# Fitting a helical minibinder to ribosome hibernation promoting factor

This site on the gammaproteobacterial ribosome hibernation promoting factor posed a mixed chemical problem. Charged side chains, a loop with polar groups and a hydrophobic patch lay close together, and an 86-residue minibinder had to accommodate them all. Every structure and binding outcome here was computed, and nothing was measured.

Target sequence: MKINVQTHHVSITEDSRKEIEGKFDKVASHFPQLISCDIIITKEHGEHEVEIFTNYEGVRVSAKSNNDVMYPAIAGALKKLEAGLRNRKGQLKSDLHEKPTSTKPEIASDIIQEMKLV

Starting binder: HLNYKSADDLSRRARRLLARLRKRPDEALQREAREVLEALAEQGEADAVRSLFSGARAIRDEETRNIVFSYFHEALVEIEKARAAQ

Folding the sequences together gives this model.
Amino acid sequence: MKINVQTHHVSITEDSRKEIEGKFDKVASHFPQLISCDIIITKEHGEHEVEIFTNYEGVRVSAKSNNDVMYPAIAGALKKLEAGLRNRKGQLKSDLHEKPTSTKPEIASDIIQEMKLV
Amino acid sequence: HLNYKSADDLSRRARRLLARLRKRPDEALQREAREVLEALAEQGEADAVRSLFSGARAIRDEETRNIVFSYFHEALVEIEKARAAQ
């Protein structure tokens, strides 16, 4: 999984970039389907806003958190992202398991196609 | 007068503060750690700051660890800004 770090009105060091990328290891292990995550760190009026975007099974999932200092904002956004990914995973499982003998491939295919291709 | 202390003295103080923070959260110790890291940054002591980072990684409480990580980030950024101004 590739981690794309972007910053606006805030500097990060190479040490911090490596630390930030490493915080995604747990997400990557729980969601191996993820190709990449975009993390955007913006500082305005003395506050850090962190937003994370990814595509899970063709559906865009995002999360945002704010904090006075950078790493708590990153941790908050990651926690919300994991919750959003778990919620989408549960929804997908429910759709598939409720059709043990059903022949609704178009619905399941459309969902899978959207999640994997976007 | 932390700015009058040597990098070695500041580093020893930081190590003691981080060792105490490893055991339990403490807002006063967090503020002190920030001040010591700021003093090291004002002296341009990037290697000293980096050498202390393992102590921050050892902090057990995740919230405290992330706050202290932010202080290390701030210190290293200030050093880089000072070098770019030369």
């Amino acid at each position: 999984m590739k981690i794309n770090v972007q910053t606006h009105h805030v500097s990060i060091t190479e040490d911090s970039r490596k630390e930030i990328e490493g915080k995604f290891d747990k997400v990557a292990s729980h969601f191996p389907q993820l190709i990449s995550c975009d993390i955007i760190i913006t500082k305005e009026h003395g506050e850090h806003e962190v937003e994370i975007f990814t595509n899970y099974e063709g559906v865009r999932v995002s999360a945002k958190s704010n904090n006075d200092v950078m790493y708590p904002a990153i941790a908050g956004a990651l926690k919300k992202l994991e919750a959003g990914l778990r919620n989408r995973k549960g929804q997908l499982k429910s759709d598939l398991h409720e059709k043990p003998t059903s022949t609704k491939p178009e619905i399941a295919s459309d969902i899978i196609q959207e999640m994997k291709l976007v | 007068h932390l700015n009058y202390k040597s990098a070695d003295d500041l580093s020893r103080r930081a190590r003691r503060l981080l060792a105490r923070l490893r055991k339990r959260p403490d807002e006063a110790l967090q503020r002190e750690a920030r001040e010591v890291l700021e003093a090291l940054a004002e002296q341009g002591e990037a290697d000293a700051v980096r050498s202390l980072f393992s102590g921050a990684r050892a902090i057990r409480d995740e919230e405290t660890r992330n706050i202290v990580f932010s202080y290390f980030h701030e210190a290293l950024v200030e050093i880089e800004k000072a070098r770019a101004a030369q």

Target residues are labelled as such, and all others belong to the binder. On helix 3, R50 and R57 formed salt bridges with target D15 and E19, respectively. Helix 4 supplied the rest of the interface, running from N66 against target Y71 and P72 to E80 against target T13. This binder served as the initial working design, meaning the best so far, from which each new design was made and against which it was judged.

## The contact face of helices 3 and 4

Design 1 carried N66→I/I67→V/F69→W/H73→W, and predicted binding was much weaker. In the working design, F69 lay against target E19 and Y71, while H73 touched target I12 and M70 and hydrogen-bonded to target S16. Two tryptophans one turn apart may have crowded this face, but the variant had no reliable pose in which to check.

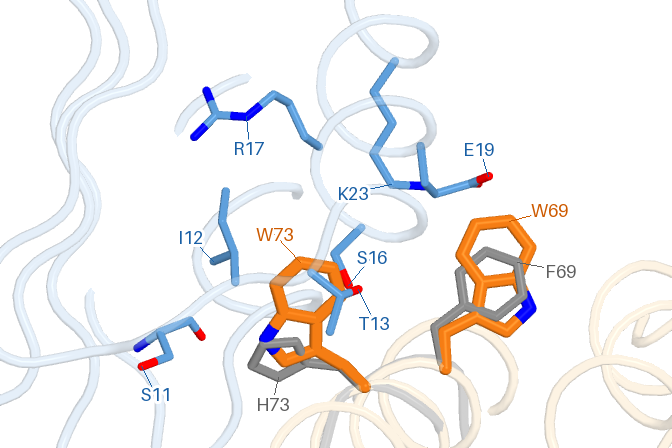
H73→W and F69→W are overlaid on the earlier pose near target I12, S16 and E19, with old side chains gray, new ones orange and target residues blue. Each close-up shows one of several predicted models, with close polar atoms joined by dashes; the text follows the consensus of the predictions, so the two can differ.

Design 2, N66→K/H73→A/V77→H/E80→Q, was expected to reduce affinity sharply. All four helix 4 positions had touched the target, including V77 at target S11, and no convincing complex emerged. Alanine could not supply the hydrogen bond of H73, though its share of the loss was unknown.

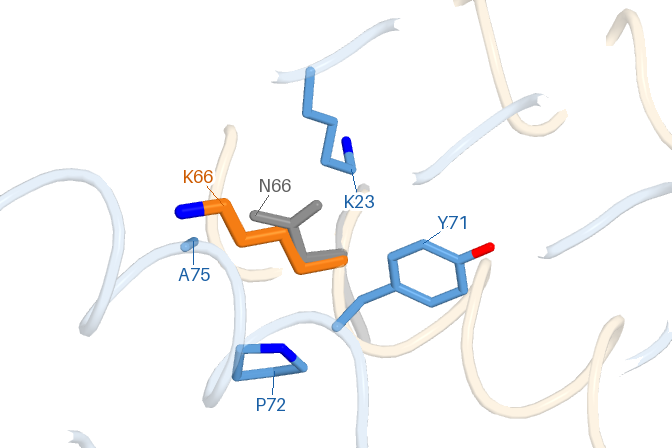
N66→K is overlaid on the earlier pose beside target K23, Y71, P72 and A75.

With F53→L/E63→L in design 3, predicted binding was weaker. L63 on helix 4 gained a contact with target P72, while position 53 on helix 3 lost its faint contact with target E19. The new hydrophobic contact apparently did not repay the loss of the aromatic ring, the glutamate or both.

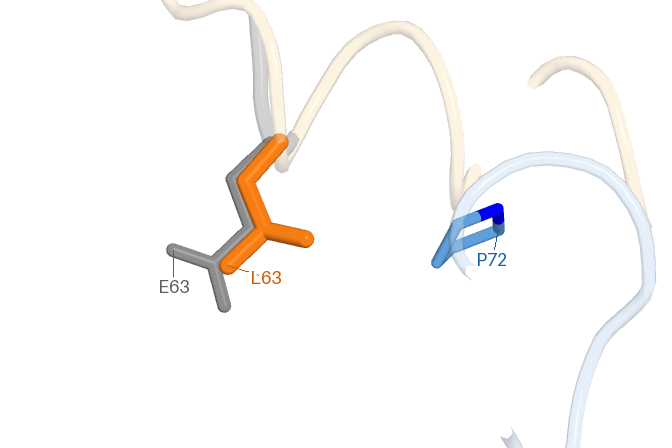
E63→L is shown beside target P72.

Design 4 combined F53→R/F69→D/E74→R/E80→W and had far weaker predicted binding. The binder could not be placed with confidence. One plausible cause was D69, which put a carboxylate where a ring had rested against acidic target E19, but the bulky W80 or the new arginines could also have contributed.

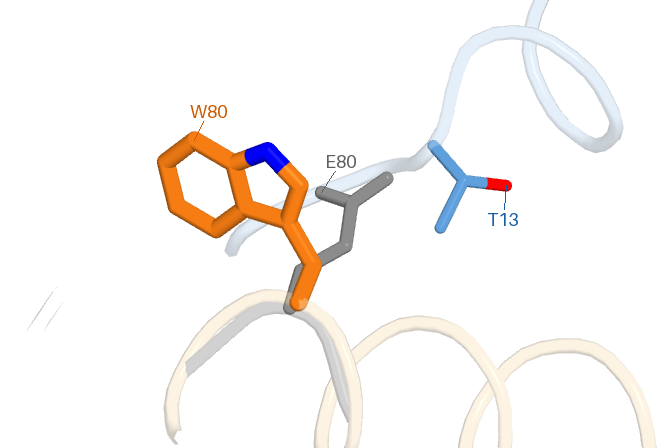
E80→W is overlaid on the earlier pose near target T13.

R50→Q/F69→S, in design 5, was expected to reduce affinity greatly. Glutamine lacked the charge for the salt bridge to target D15, and serine offered little surface to cover target Y71. Either loss might explain why no dependable pose remained.

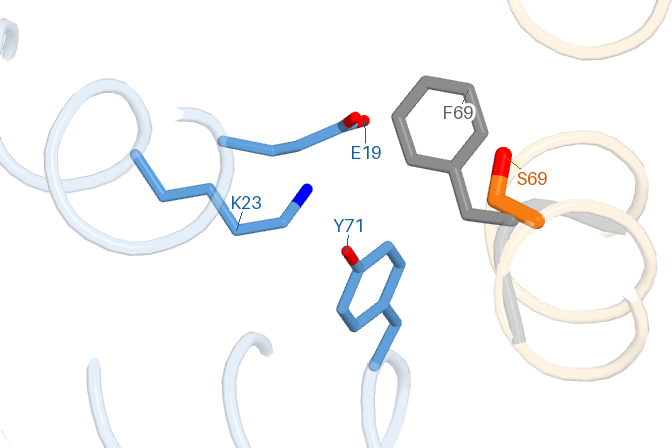
F69→S is shown with target E19, K23 and Y71.

## Helix 4 at the target loop, and the scaffold behind it

Design 6 introduced R65→Q/F69→L/H73→N/K81→E, and predicted binding was stronger. N73 kept a hydrogen bond to target S16 and contact with target M70, and added hydrogen bonds to the backbone of target S11 and T13. A compact amide can both donate and accept hydrogen bonds, which probably suited that loop.

Q65 hydrogen-bonded to target K23, where the like-charged arginine had made no lasting contact. L69 preserved the packing against target E19 and Y71, and E81 only grazed target S11. Nearby, R57, L76 and V77 gained packing on target E19, T13 and I12, respectively, while S70 lost its packing on target V69. No substitution could take sole credit, and all four entered the working design.

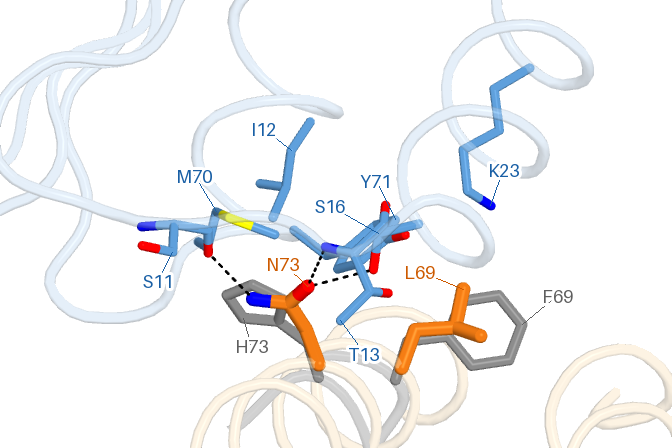
H73→N and F69→L are shown with target S11, T13, S16, M70 and Y71.

For design 7, K5→L/Q30→R/A33→V/N73→D, predicted binding was much weaker. Only position 73 touched the target. Aspartate still hydrogen-bonded to target T13 and S16 but lost the backbone bond to target S11, consistent with the loss of the amide donor. The bond from Q65 to target K23 also disappeared, and the other three substitutions may have affected the fold.

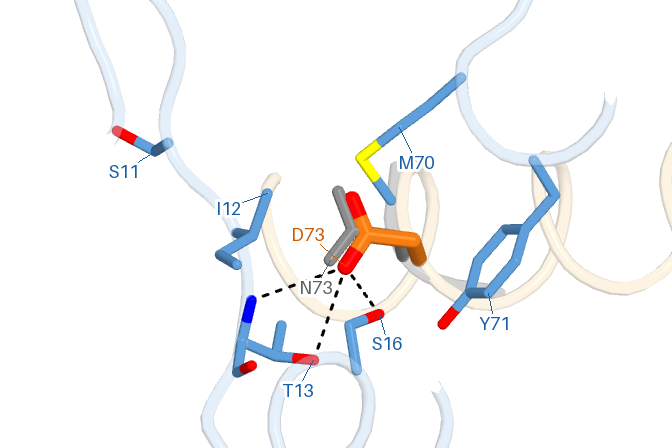
N73→D is shown with target S11, T13, S16 and M70.

Design 8, H1→S/F72→M, was expected to enhance affinity. Neither the N-terminal residue nor position 72 on helix 4 contacted the target consistently, before or after. F53 gained packing on target D15, while R57 lost packing on target E19 but kept its salt bridge. The helices may have settled differently, although the contacts did not clearly explain the gain. Both substitutions were carried forward.

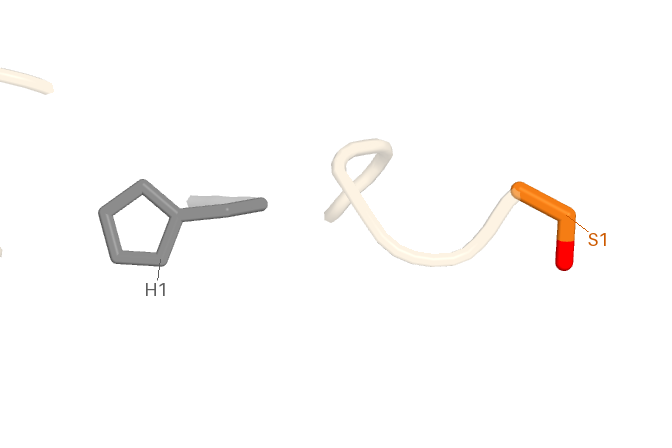
H1→S is shown with the old binder overlaid on the new pose and no target residue close enough to draw.

## The salt bridges and the flanks of helix 4

In design 9, F53→H/R57→V/N66→F/E80→K made predicted binding far weaker. Valine could not maintain the salt bridge to target E19, nor phenylalanine the hydrogen bond that N66 by then made to target K23. K80 might have relieved repulsion between E80 and target D15, but with no trustworthy pose, any such benefit was hidden.

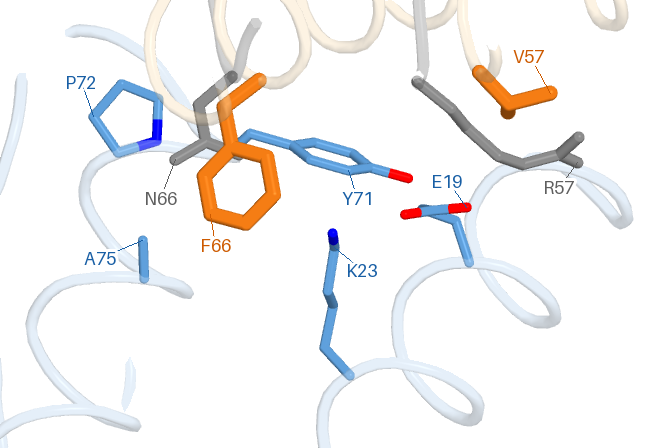
N66→F and R57→V are shown with target E19, K23, Y71 and P72.

Design 10 paired D26→S/L76→F and was expected to reduce affinity substantially. Loop position 26 stayed off the interface, and F76 lay against target T13 and D15, as leucine had. However, V77 lost its contact with target I12 while N73 gained one, and N66 lost its bond to target K23. The larger ring may have nudged helix 4.

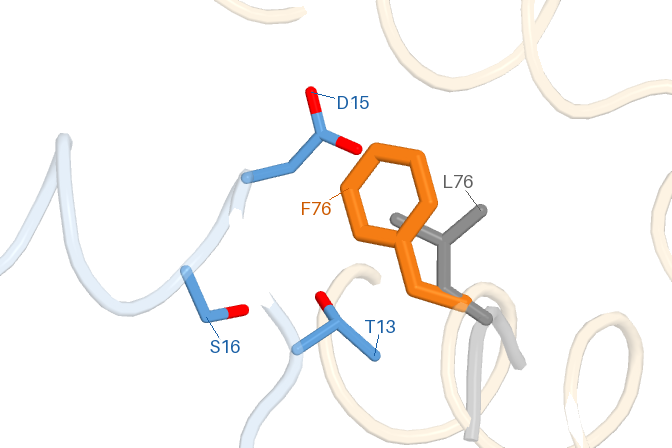
L76→F is shown with target T13, D15 and S16.

Design 11 made R50→Y/R57→H/E63→M/S70→W, with much weaker predicted binding. Both arginines that paired with target acids were gone, and tryptophan replaced a small serine that had hydrogen-bonded to the backbone of target Y71. Lost charge pairing and crowding were both plausible reasons why no credible complex was found.

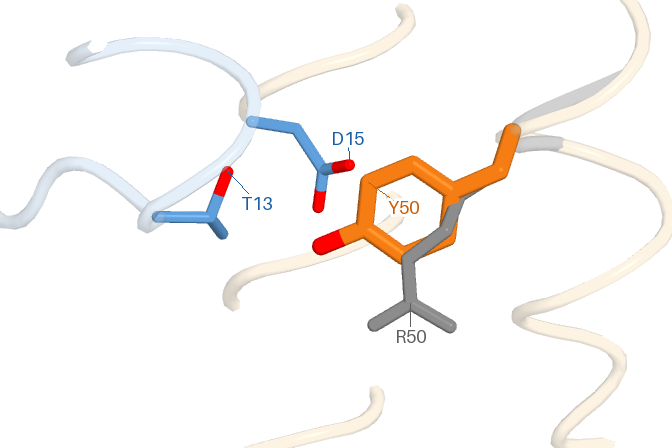
R50→Y is overlaid on the earlier pose near target T13 and D15.

N66→G/L76→F, in design 12, was expected to reduce affinity. Glycine gave up the bond to target K23 and only brushed target V69, Y71 and P72. F76 kept the contacts of leucine, and target I12 again passed from V77 to N73. New packing of E62 on target A75 and of V77 on target T13 may have made this loss milder than that of design 10.

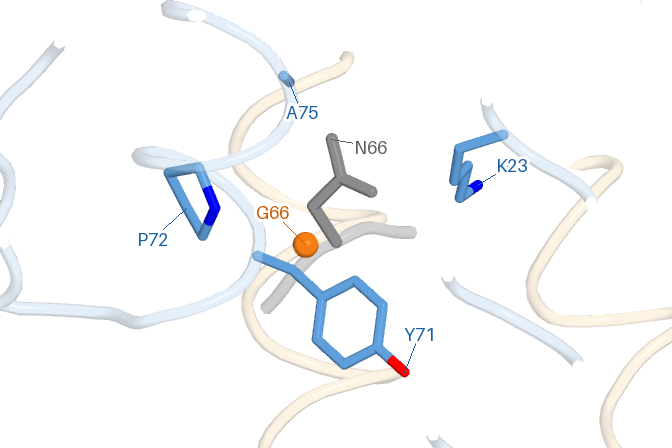
N66→G is shown with target K23, Y71, P72 and A75.

## The periphery and the aliphatic contacts

Design 13 contained Q30→R/L40→F/I59→V/E62→D, and predicted binding was far weaker. Positions 30 and 40 on helix 2 and loop position 59 had no regular target contact. Shortening E62 removed a marginal touch on target A75, and E80 lost its packing on target T13. These small changes hardly explained so large a loss, which might instead have reflected altered packing within the binder.

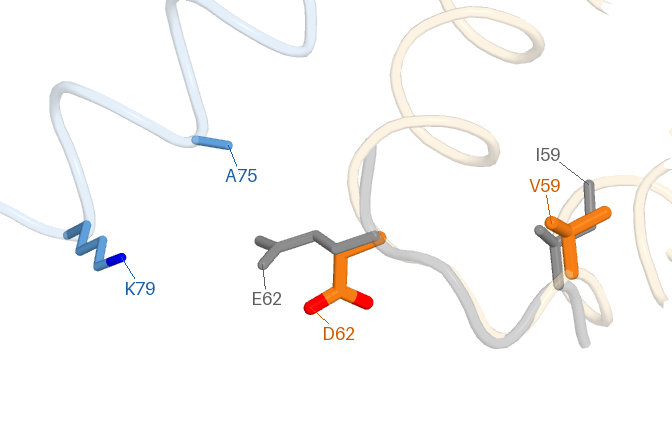
E62→D and I59→V are shown with target A75 and K79.

With S51→G/L76→F, design 14 was expected to lose much of its affinity. Position 51 made no lasting target contact, though glycine could have destabilized helix 3. F76 still met target T13 and D15, and once more V77 lost target I12 as N73 gained it.

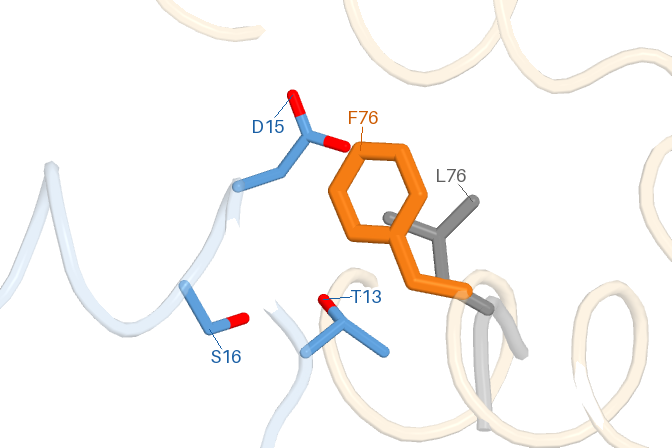
L76→F is shown beside target T13, D15 and S16.

Design 15, F53→H/E63→V/L69→V/V77→I, gave much weaker predicted binding. F53 had covered target D15 and E19, L69 target E19 and Y71, and V77 target S11 and I12. Valine at 69 may have been too short, and added β-branching may have strained the helix, but the pose was too uncertain to tell.

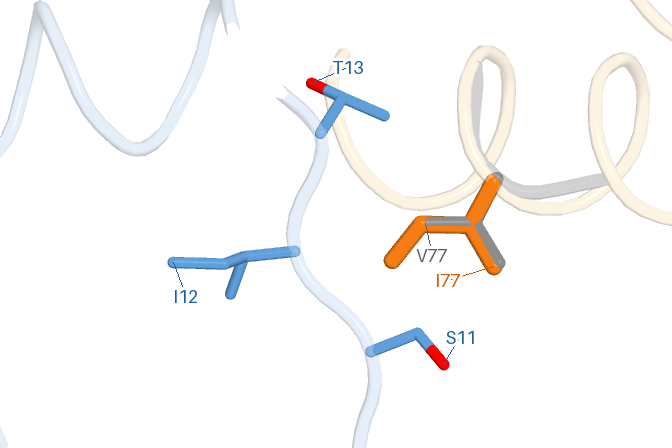
V77→I is overlaid on the earlier pose near target S11, I12 and T13.

In design 16, the binder substitutions K23→R/L76→F were expected to reduce affinity markedly. The binder's own K23 had sat in a loop outside the interface, and the variant had no well-defined pose. L76→F was never tested alone, but it lost ground with four different partners, making it the likely common cause.

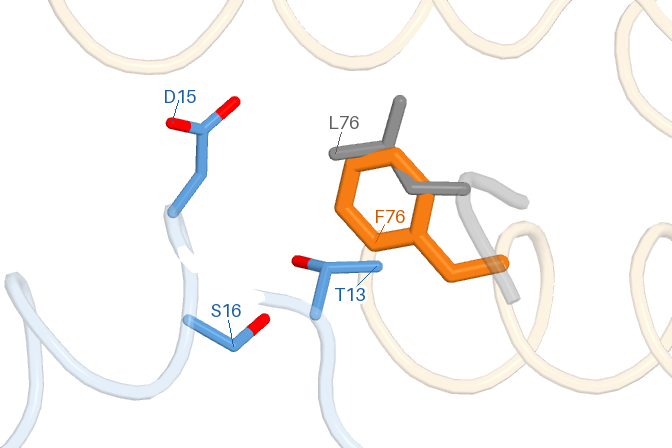
L76→F is shown near target T13, D15 and S16.

## The interface as a whole

Design 8 was the best overall, with predicted binding far stronger than that of the starting binder. It carried H1→S/R65→Q/F69→L/F72→M/H73→N/K81→E.

Final binder: SLNYKSADDLSRRARRLLARLRKRPDEALQREAREVLEALAEQGEADAVRSLFSGARAIRDEETQNIVLSYMNEALVEIEEARAAQ

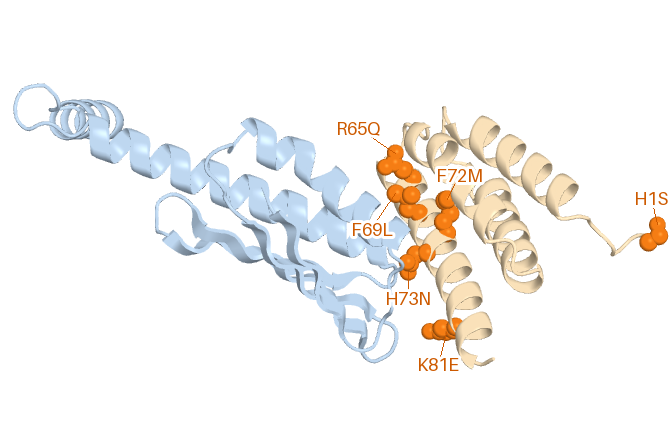
The final complex is shown with the target pale blue, the binder pale orange and side chains that differ from the start as orange spheres.

The predictions favored arginines at 50 and 57 to pair with target D15 and E19, with F53 packed between them. On helix 4 they favored neutral hydrogen-bonding groups: Q65 and N66 at target K23, a small S70 at the backbone of target Y71, and N73 at target S16 and the backbone of target S11 and T13. Moderately sized aliphatic residues completed the face, with L69 against target Y71 and L76 and V77 along the target loop.

Predicted binding was weaker in designs that removed the salt bridges, placed aspartate at 69 or 73, shrank 69 below leucine, or added aromatic bulk to helix 4, most consistently at 76. Because every design combined substitutions, these preferences remained inferences. Positions with little or no target contact also shifted the predictions in both directions, so they could not be treated as free to change.